# Reading a Nanobody Interface on a Calcium-Binding Protein, Step by Step

## The target and its site

The target is a calcium-binding protein, and the sequence shown may be only one domain of it. Every structure and every binding outcome below is computed; nothing is measured in a laboratory.

Target sequence: MVEEAIVDCYNESEQVTGLYTMIEDNLAVPFETTVLGVPVTVVRVQLTLRDEIVAVCRRAGTRQTVPLLDLPLPSPPPAGSEWIAAYHHWRRGG

The site is mostly helical. Greasy target residues such as Ala5, Ile6, Leu19 and Met22 sit beside aromatic Tyr10, Trp83 and Trp90, with acidic Asp8, Glu14 and Glu82 among them. Cys9, Tyr10 and the Gly93-Gly94 stretch lie in loops.

The binder is a nanobody, a single antibody domain that reaches its target mainly through three loops, CDR1, CDR2 and CDR3. Its residues are numbered sequentially along the chain, not by an antibody scheme.

Starting binder: EVQLVESGGGLVQAGGSLRLSCVASGIPIEYLFLAWYRQPPGNERDWVATILRDMTVYADSVKGRFTVSRDNAKNTLYLQMNSLEPEDTATYYCWDVIGKIWGQGTLVTVSS

Predicted complex (target, then binder):
């Protein structure tokens, strides 16, 4: 019964893809922040195969990813960062 | 298949108000991930407001003036626009973020 009730609705993976789309379209990049005391430049976001949204960061010429939910935001935050807050909210209510 | 039809656009004086509607079909609206976008004349489409579940998110340029809501019984998304400015002049679109489906658009003109 429960499985039939959700057949015609968007599932969580599709919703995360929608959140990713809104973040990719609206989050102003590049921006700088500090992760564990190290300055990094966030250059874009990426959706992983496990349906997690990650920040792609550059530090001293190397690239690494940081889960977007763990990324500290600068003050003031970049334009479009309300979509990162939406992602936090979705994860908690979700 | 989701289909979206916008209405409610028109000519309004600066400082005025207007309510846009987006009627959805195919999926109950409470399960859709819908956004309002607008395209000013000669410019690209800009995001305006979004509703997902009970969460609403607004672009900075419209915060405090625009309110998004929905009526599940009518399968309709609304955009209440108050304190309109000439810069709000645009064609307004409803967009299914997941299905990548746009409505046809409704023109809003704000005169000074």
């Amino acid at each position: 019964m429960v499985e039939e009730a959700i057949v015609d609705c968007y599932n969580e993976s599709e919703q995360v893809t929608g959140l990713y789309t809104m973040i990719e379209d609206n989050l102003a990049v590049p921006f700088e922040t500090t992760v564990l005391g190290v300055p990094v430049t966030v250059v874009r976001v990426q959706l992983t195969l496990r349906d997690e949204i990650v920040a792609v960061c550059r530090r001293a010429g190397t690239r690494q990813t940081v889960p977007l939910l763990d990324l500290p935001l600068p003050s003031p935050p970049p334009a479009g960062s309300e979509w990162i807050a939406a992602y936090h909210h979705w994860r908690r209510g979700g | 298949e989701v289909q979206l039809v916008e209405s409610g656009g028109g000519l309004v004086q600066a400082g005025g108000s207007l309510r846009l509607s987006c009627v959805a079909s195919g999926i109950p609206i409470e399960y859709l991930f819908l956004a309002w976008y607008r395209q000013p004349p000669g410019n690209e489409r800009d995001w305006v407001a979004t509703i997902l579940r009970d969460m609403t998110v607004y672009a900075d340029s419209v915060k405090g003036r625009f309110t998004v809501s929905r009526d599940n019984a009518k399968n309709t998304l609304y955009l209440q626009m108050n304190s309109l400015e000439p810069e709000d002049t645009a064609t307004y679109y409803c967009w299914d973020v997941i299905g990548k489906i746009w409505g046809q658009g409704t023109l809003v003109t704000v005169s000074s």

In the starting model, CDR1 places Phe33 against the target's Gly18, Leu19, Met22 and Trp83. CDR2 reaches Gln15 and Trp90 through Arg53, and Ala86 and His89 through Met55. CDR3 lays Val97 and Ile98 along the helix that carries Glu14 and Gly18. This design is the first reference, and each step edits the reference of the moment.

## CDR2 and CDR3 across the helices

Step 1. Problem: Arg53 in CDR2 hydrogen-bonds to the target's Gln15 and packs against Trp90. What happens with Arg53Met, which keeps a long side chain but drops the charge?

Solution: The edit is predicted to be deleterious, so the reference stays. The model does not place Met53 reliably, so no new contacts can be read. A likely reason is that methionine cannot replace arginine's charged, hydrogen-bonding group.

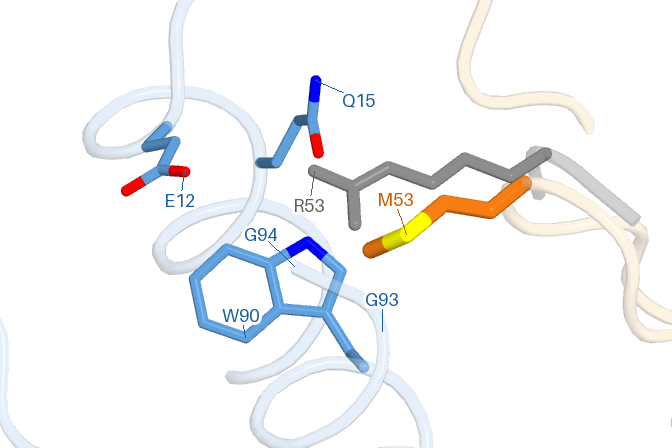
Arg53Met, with the old side chain in gray, the new one in orange and target residues, including Gln15 and Trp90, in blue. Only one of the repeated predictions is pictured each time, with dashes for its possible hydrogen bonds; the description keeps to bonds found in a majority of the models.

Step 2. Problem: Met55 packs on the target's Ala86 and His89, Asp96 hydrogen-bonds to Tyr10, and Ile98 packs on Tyr10, Glu14 and Gln15. How does Met55Ile + Asp96Tyr + Ile98Asp fare?

Solution: Together these edits are predicted to be deleterious, and the reference is unchanged. None of the three new side chains has a dependable position. One plausible contributor is Asp98, which would bring negative charge to where Ile98 met Glu14, but the edits cannot be judged separately.

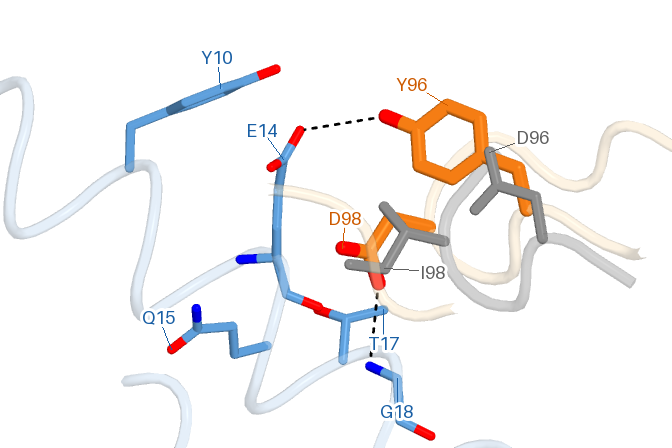
Ile98Asp and Asp96Tyr near target residues Tyr10, Glu14 and Gln15.

Step 3. Problem: Gly99, near the tip of CDR3, has no side chain beyond hydrogen and only grazes the target's Tyr10. What does Gly99Arg do?

Solution: A beneficial effect is predicted, and Arg99 is carried into the new reference. The new side chain forms a salt bridge with the target's Glu14. In exchange, Leu32, Asp96 and Ile98 lose contacts with Tyr10. The likely gain is the pairing of opposite charges, which seems to outweigh those losses.

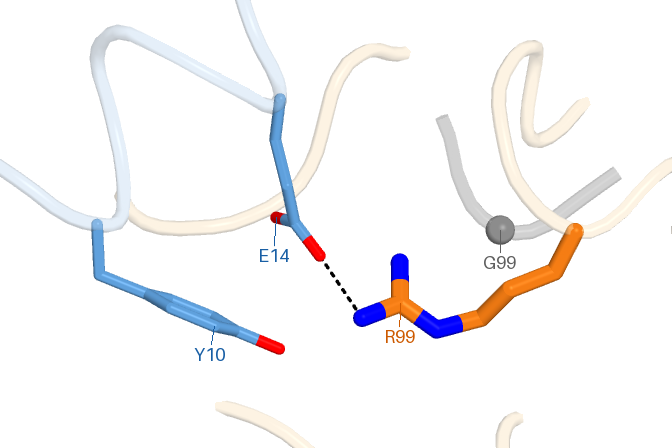
Gly99Arg beside target residues Tyr10 and Glu14.

Step 4. Problem: In this reference, Thr50 packs on the target's Trp83, Val97 on Gly18, Thr21 and Met22, and Ile98 on Thr17. Is Thr50Gly + Val97Phe + Ile98Pro a good exchange?

Solution: The trio is predicted to be strongly beneficial, and all three edits join the reference. The binder shifts on the target. Phe97 now packs on Gly18, Met22 and Trp83, while Pro98 meets Tyr10, Glu14 and Gly18. Phe33 gives up Gly18, Leu19 and Met22, and Tyr31 gains Ile6 and Cys9. Phe97's larger aromatic ring probably suits this greasy patch, though the share owed to each edit is unknown.

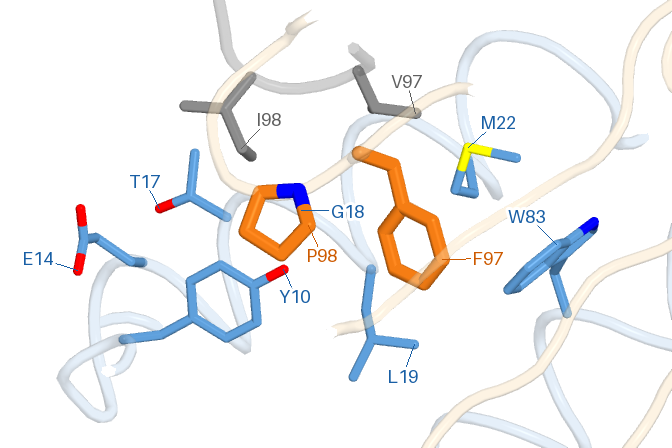
Val97Phe and Ile98Pro against target residues including Tyr10, Gly18, Met22 and Trp83.

Step 5. Problem: Trp95, at the start of CDR3, makes only slight contact with the target's Met22. Does Trp95Ile matter?

Solution: Yes: it is predicted to be strongly deleterious, and the reference keeps Trp95. Ile95 has no lasting contact with the target. Trp47 gains Met22 and Leu52 gains Ala86, while Tyr31 loses Ile6 and Pro98 loses Glu14. Such small changes do not explain so large an effect; perhaps the bulky tryptophan helps support the binder's own loop.

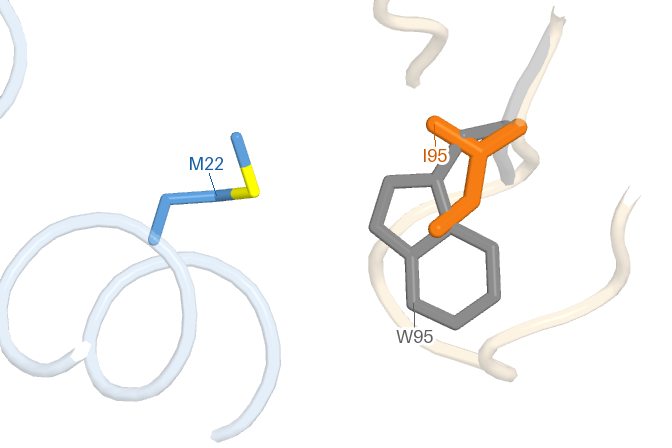
Trp95Ile near target residue Met22.

## CDR1 beside Cys9 and Tyr10

Step 6. Problem: Leu32 lightly touches the target's Tyr10, Tyr58 lightly touches Glu82, and Phe97 packs on Gly18, Met22 and Trp83. What follows from Leu32Ile + Tyr58Lys + Phe97Ile?

Solution: The combination is predicted to be strongly deleterious and is not kept. Ile97 packs on Gly18, Thr21 and Met22 but loses Trp83, while Ile32 and Lys58 hold no steady contact. The binder shifts again: Phe33 moves onto Gly18, Leu19 and Trp83, and Ile27 and Tyr31 lose Cys9. Losing the aromatic ring at position 97 may contribute, but three edits changed at once.

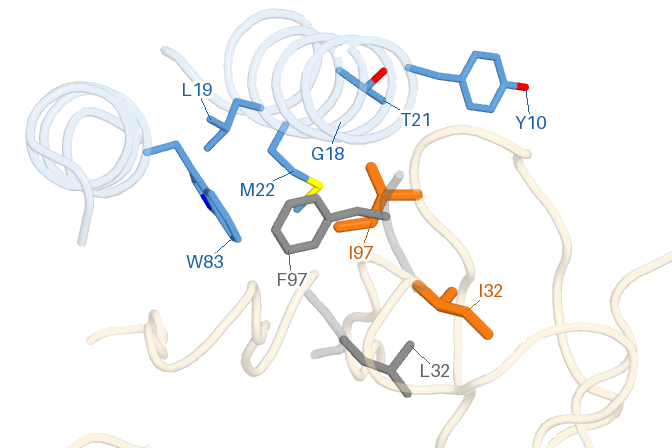
Phe97Ile and Leu32Ile near target residues including Tyr10, Met22 and Trp83.

Step 7. Problem: Tyr31 in CDR1 packs on the target's Ile6 and Cys9. Can an acidic side chain stand in, as in Tyr31Glu?

Solution: A neutral result is predicted, so the reference remains as it was. Glu31 only brushes Cys9 and Tyr10, and Ile27 loses Cys9. Elsewhere, Phe97 gains Leu19 and Arg99 packs on Glu14. These gains may offset the packing lost at position 31.

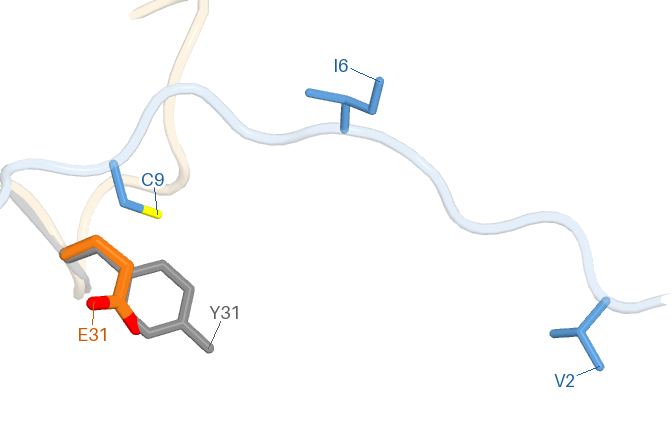
Tyr31Glu beside target residues Val2, Ile6 and Cys9.

Step 8. Problem: Ala35 barely reaches the target's Met22. Arg53 now hydrogen-bonds to the backbone of Trp90 and packs on Trp90 and Gly94, and Asp96 hydrogen-bonds to and packs on Tyr10. What does Ala35Gly + Arg53Asn + Asp96Asn do?

Solution: This set is predicted to be strongly deleterious, and none of it is adopted. No new side chain is placed with confidence. Asparagine is shorter than arginine and uncharged, so lost reach at position 53 is a reasonable suspect, though not an isolated cause.

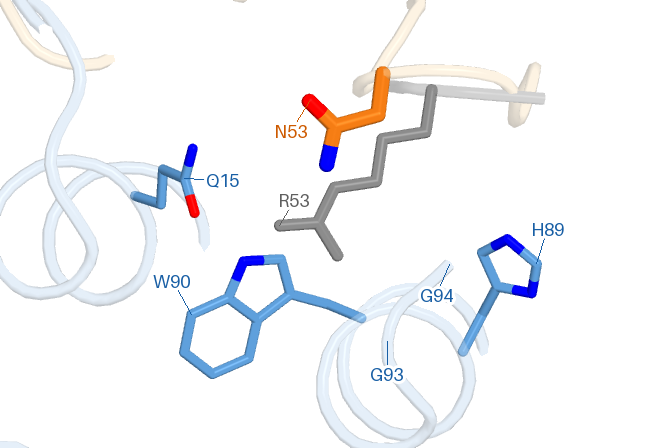
Arg53Asn near target residues including Gln15, Trp90 and Gly94.

Step 9. Problem: Leu32 makes only a light contact with the target's Tyr10. Does the rigid ring of Leu32Pro upset the loop?

Solution: The prediction is neutral, and the reference keeps Leu32. Pro32 has no steady target contact. Tyr31 loses Ile6 and Cys9, and the backbone of Phe33 loses its hydrogen bond to Tyr10, yet Leu52 gains Trp90 and Arg99 packs on Glu14. The gains and losses may roughly balance.

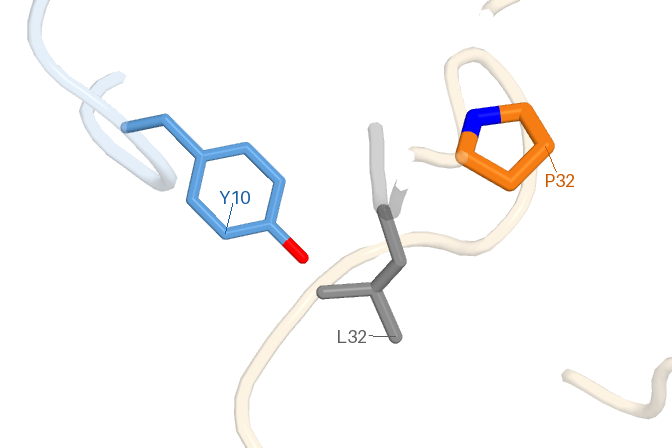
Leu32Pro near target residue Tyr10.

## The three loops together

Step 10. Problem: Gly50 grazes the target's Trp83, Asp54 hydrogen-bonds to His89, and Phe97 packs on Gly18, Met22 and Trp83. How well does the interface take Gly50Tyr + Asp54Leu + Phe97Tyr?

Solution: Poorly, by the model's account: the edits are predicted to be strongly deleterious together, and the reference stands. All three new side chains lack a reliable placement. Leu54 cannot make a side-chain hydrogen bond to His89, which may be part of the cost.

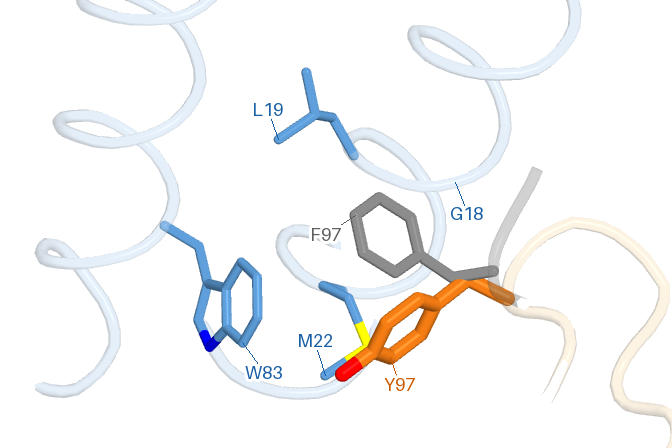
Phe97Tyr near target residues Gly18, Leu19, Met22 and Trp83.

Step 11. Problem: Ile27 packs on the target's Asp8 and Cys9, Asp96 hydrogen-bonds to and packs on Tyr10, and Pro98 packs on Tyr10, Glu14 and Gly18. What becomes of them with Ile27Leu + Asp96Asn + Pro98Leu?

Solution: The result is predicted to be strongly deleterious, and no edit is carried forward. Leu27 packs on Cys9 and Tyr10, Leu98 on Tyr10 and Gln15, but Asn96 hardly meets Tyr10. Phe33 also loses its contacts with Tyr10. Weaker polar contact at position 96 may matter, though the edits are not separated.

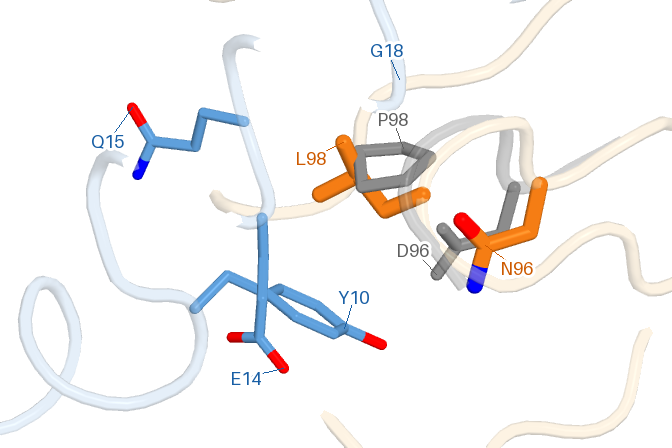
Pro98Leu and Asp96Asn near target residues Tyr10, Glu14, Gln15 and Gly18.

Step 12. Problem: Tyr31 still packs on the target's Ile6 and Cys9. What if a short acidic residue replaces it, as in Tyr31Asp?

Solution: The edit is predicted to be neutral, leaving the reference in place. Asp31 only skims Tyr10, while Phe97 gains Leu19, Pro98 gains Gln15 and Arg99 packs on Glu14. As with Glu31, contacts made by CDR3 may compensate.

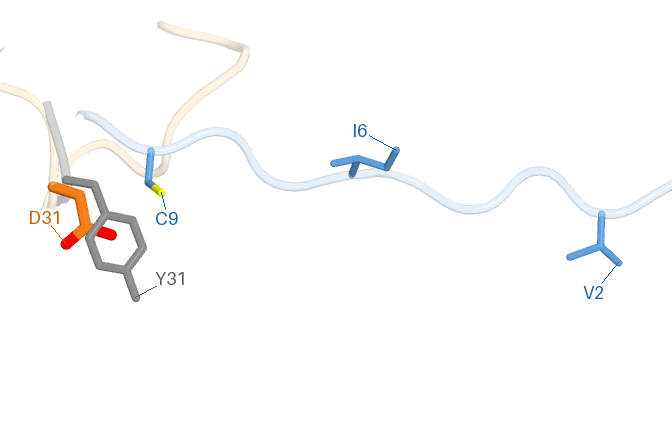
Tyr31Asp near target residues Val2, Ile6 and Cys9.

Step 13. Problem: Leu32 lightly touches the target's Tyr10, Arg53 bonds to the backbone of Trp90 and packs on Trp90 and Gly94, and Pro98 packs on Tyr10, Glu14 and Gly18. Does Leu32Ala + Arg53Ile + Pro98Tyr preserve binding?

Solution: Predicted binding suffers: the group is strongly deleterious, and the reference is retained. The new side chains cannot be positioned with confidence. Isoleucine has no polar group to replace arginine's hydrogen bond, a likely but unproven part of the loss.

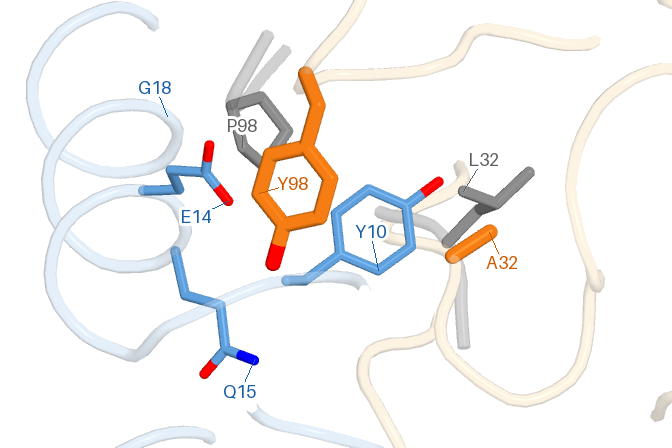
Pro98Tyr and Leu32Ala near target residues Tyr10, Glu14, Gln15 and Gly18.

Step 14. Problem: Tyr31 packs on the target's Ile6 and Cys9. Is its hydroxyl group needed, or will Tyr31Phe do?

Solution: Phenylalanine is predicted to be neutral here, and the reference keeps tyrosine. Phe31 packs on the same Ile6 and Cys9. The shared aromatic ring probably explains the similarity, and the hydroxyl appears dispensable.

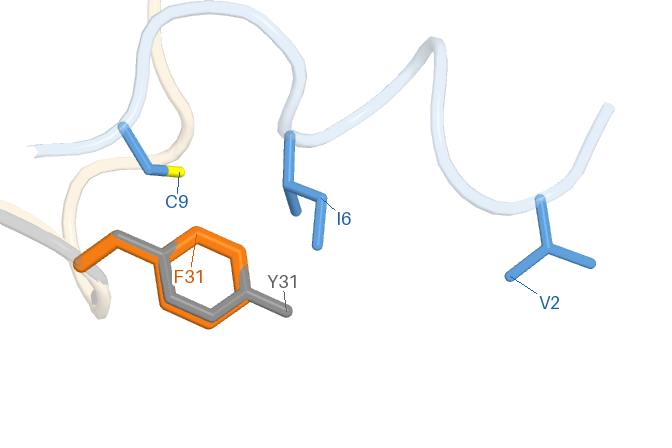
Tyr31Phe beside target residues Val2, Ile6 and Cys9.

Step 15. Problem: Ile27 packs on the target's Asp8 and Cys9, Gly50 skims Trp83, and Phe97 packs on Gly18, Met22 and Trp83. What does Ile27His + Gly50Asp + Phe97Arg bring?

Solution: The three edits are predicted to be strongly deleterious, and the reference does not change. His27 hydrogen-bonds to Asn11 and Asp50 packs on Trp83, but Arg97 keeps only Met22. The binder shifts, and Tyr31 leaves Ile6 and Cys9. A charged side chain probably fits the greasy patch around position 97 less well, though the other edits may share the blame.

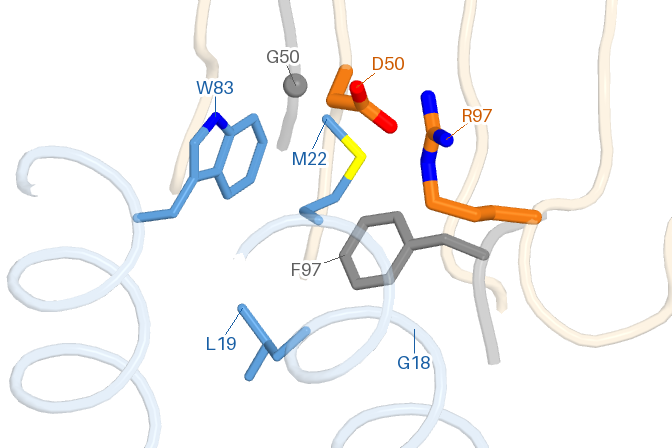
Phe97Arg and Gly50Asp near target residues Gly18, Leu19, Met22 and Trp83.

Step 16. Problem: Leu32 has its slight contact with the target's Tyr10. Is Leu32Val, a small trim of a greasy side chain, harmless?

Solution: No, it is predicted to be strongly deleterious, and Leu32 stays in the reference. Val32 has no dependable placement. The contacts do not explain this result, especially since proline at the same position is predicted to be neutral.

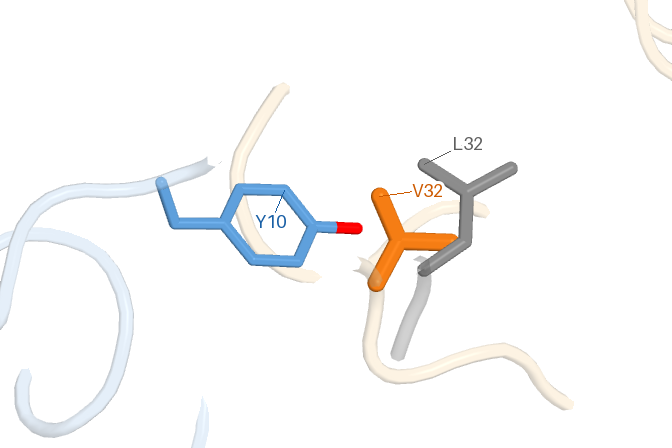
Leu32Val near target residue Tyr10.

Step 17. Problem: Ala35 and Trp95 each lightly touch the target's Met22, and Gly50 lightly touches Trp83. How does Ala35Thr + Gly50Ile + Trp95Phe turn out?

Solution: The set is predicted to be strongly deleterious, and the reference is kept. None of the new side chains is placed reliably. Added bulk at positions 35 and 50 may crowd the interface, but the contacts cannot confirm this or single out an edit.

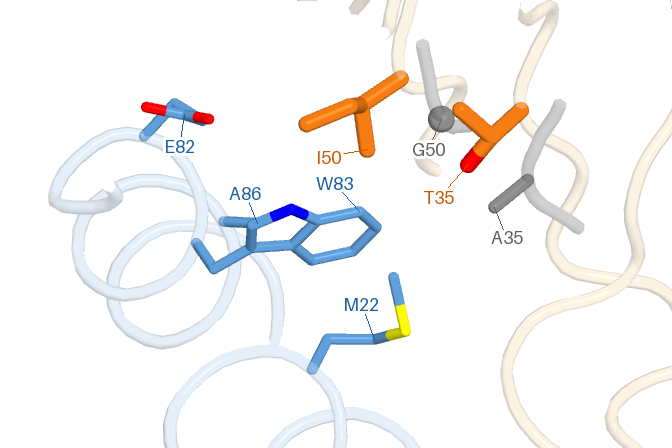
Gly50Ile and Ala35Thr near target residues Met22, Glu82, Trp83 and Ala86.

## The finished complex

The overall best is the reference set at Step 4: the starting binder with Thr50Gly + Val97Phe + Ile98Pro + Gly99Arg. It is predicted to be far better than the start, but whether it really binds is unknown.

Best binder: EVQLVESGGGLVQAGGSLRLSCVASGIPIEYLFLAWYRQPPGNERDWVAGILRDMTVYADSVKGRFTVSRDNAKNTLYLQMNSLEPEDTATYYCWDFPRKIWGQGTLVTVSS

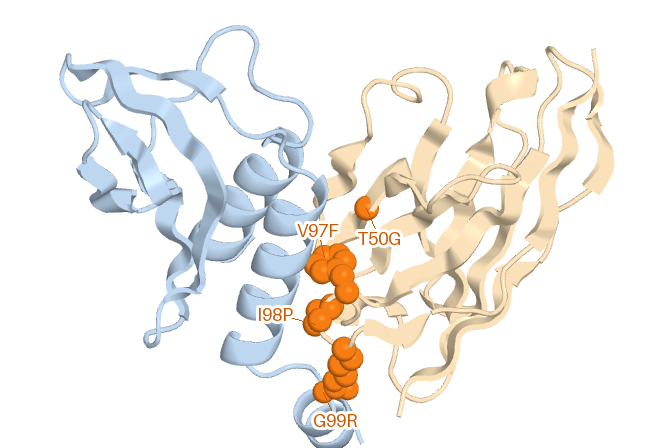
The whole complex, with the target in pale blue, the binder in pale orange and the side chains that differ from the start as orange spheres.

## What this target wants from a binder

The predictions favor a positive charge at position 99. This is the clearest gain, because Gly99Arg is tried alone. In the best model, Arg99 pairs with the target's Glu14 and also hydrogen-bonds to the backbone of Asp8 and Cys9.

Next to it, they favor an aromatic, nonpolar Phe97 against Gly18, Met22 and Trp83, with Pro98 beside Tyr10 and Glu14 and a small Gly50 near Trp83. These three arrive together, and every later replacement comes in a group, so their separate values remain uncertain.

In CDR2, Arg53 is worth keeping: methionine alone is predicted to be deleterious, and asparagine and isoleucine both appear in groups that fare badly. Asp54, which bonds to His89, and Asp96, which bonds to Tyr10, also look worth keeping, on weaker evidence from combined edits.

Light contact does not mean a residue is free to change. Trp95Ile alone is strongly deleterious in the predictions, and Leu32 tolerates proline but not valine. Position 31 is the forgiving one, with phenylalanine, glutamate and aspartate all predicted to be neutral.

The predictions therefore advise against giving up the positive charge at positions 53 and 99 or replacing Trp95. With less certainty, they also advise against polar or charged side chains at position 97 and bulky ones at position 50.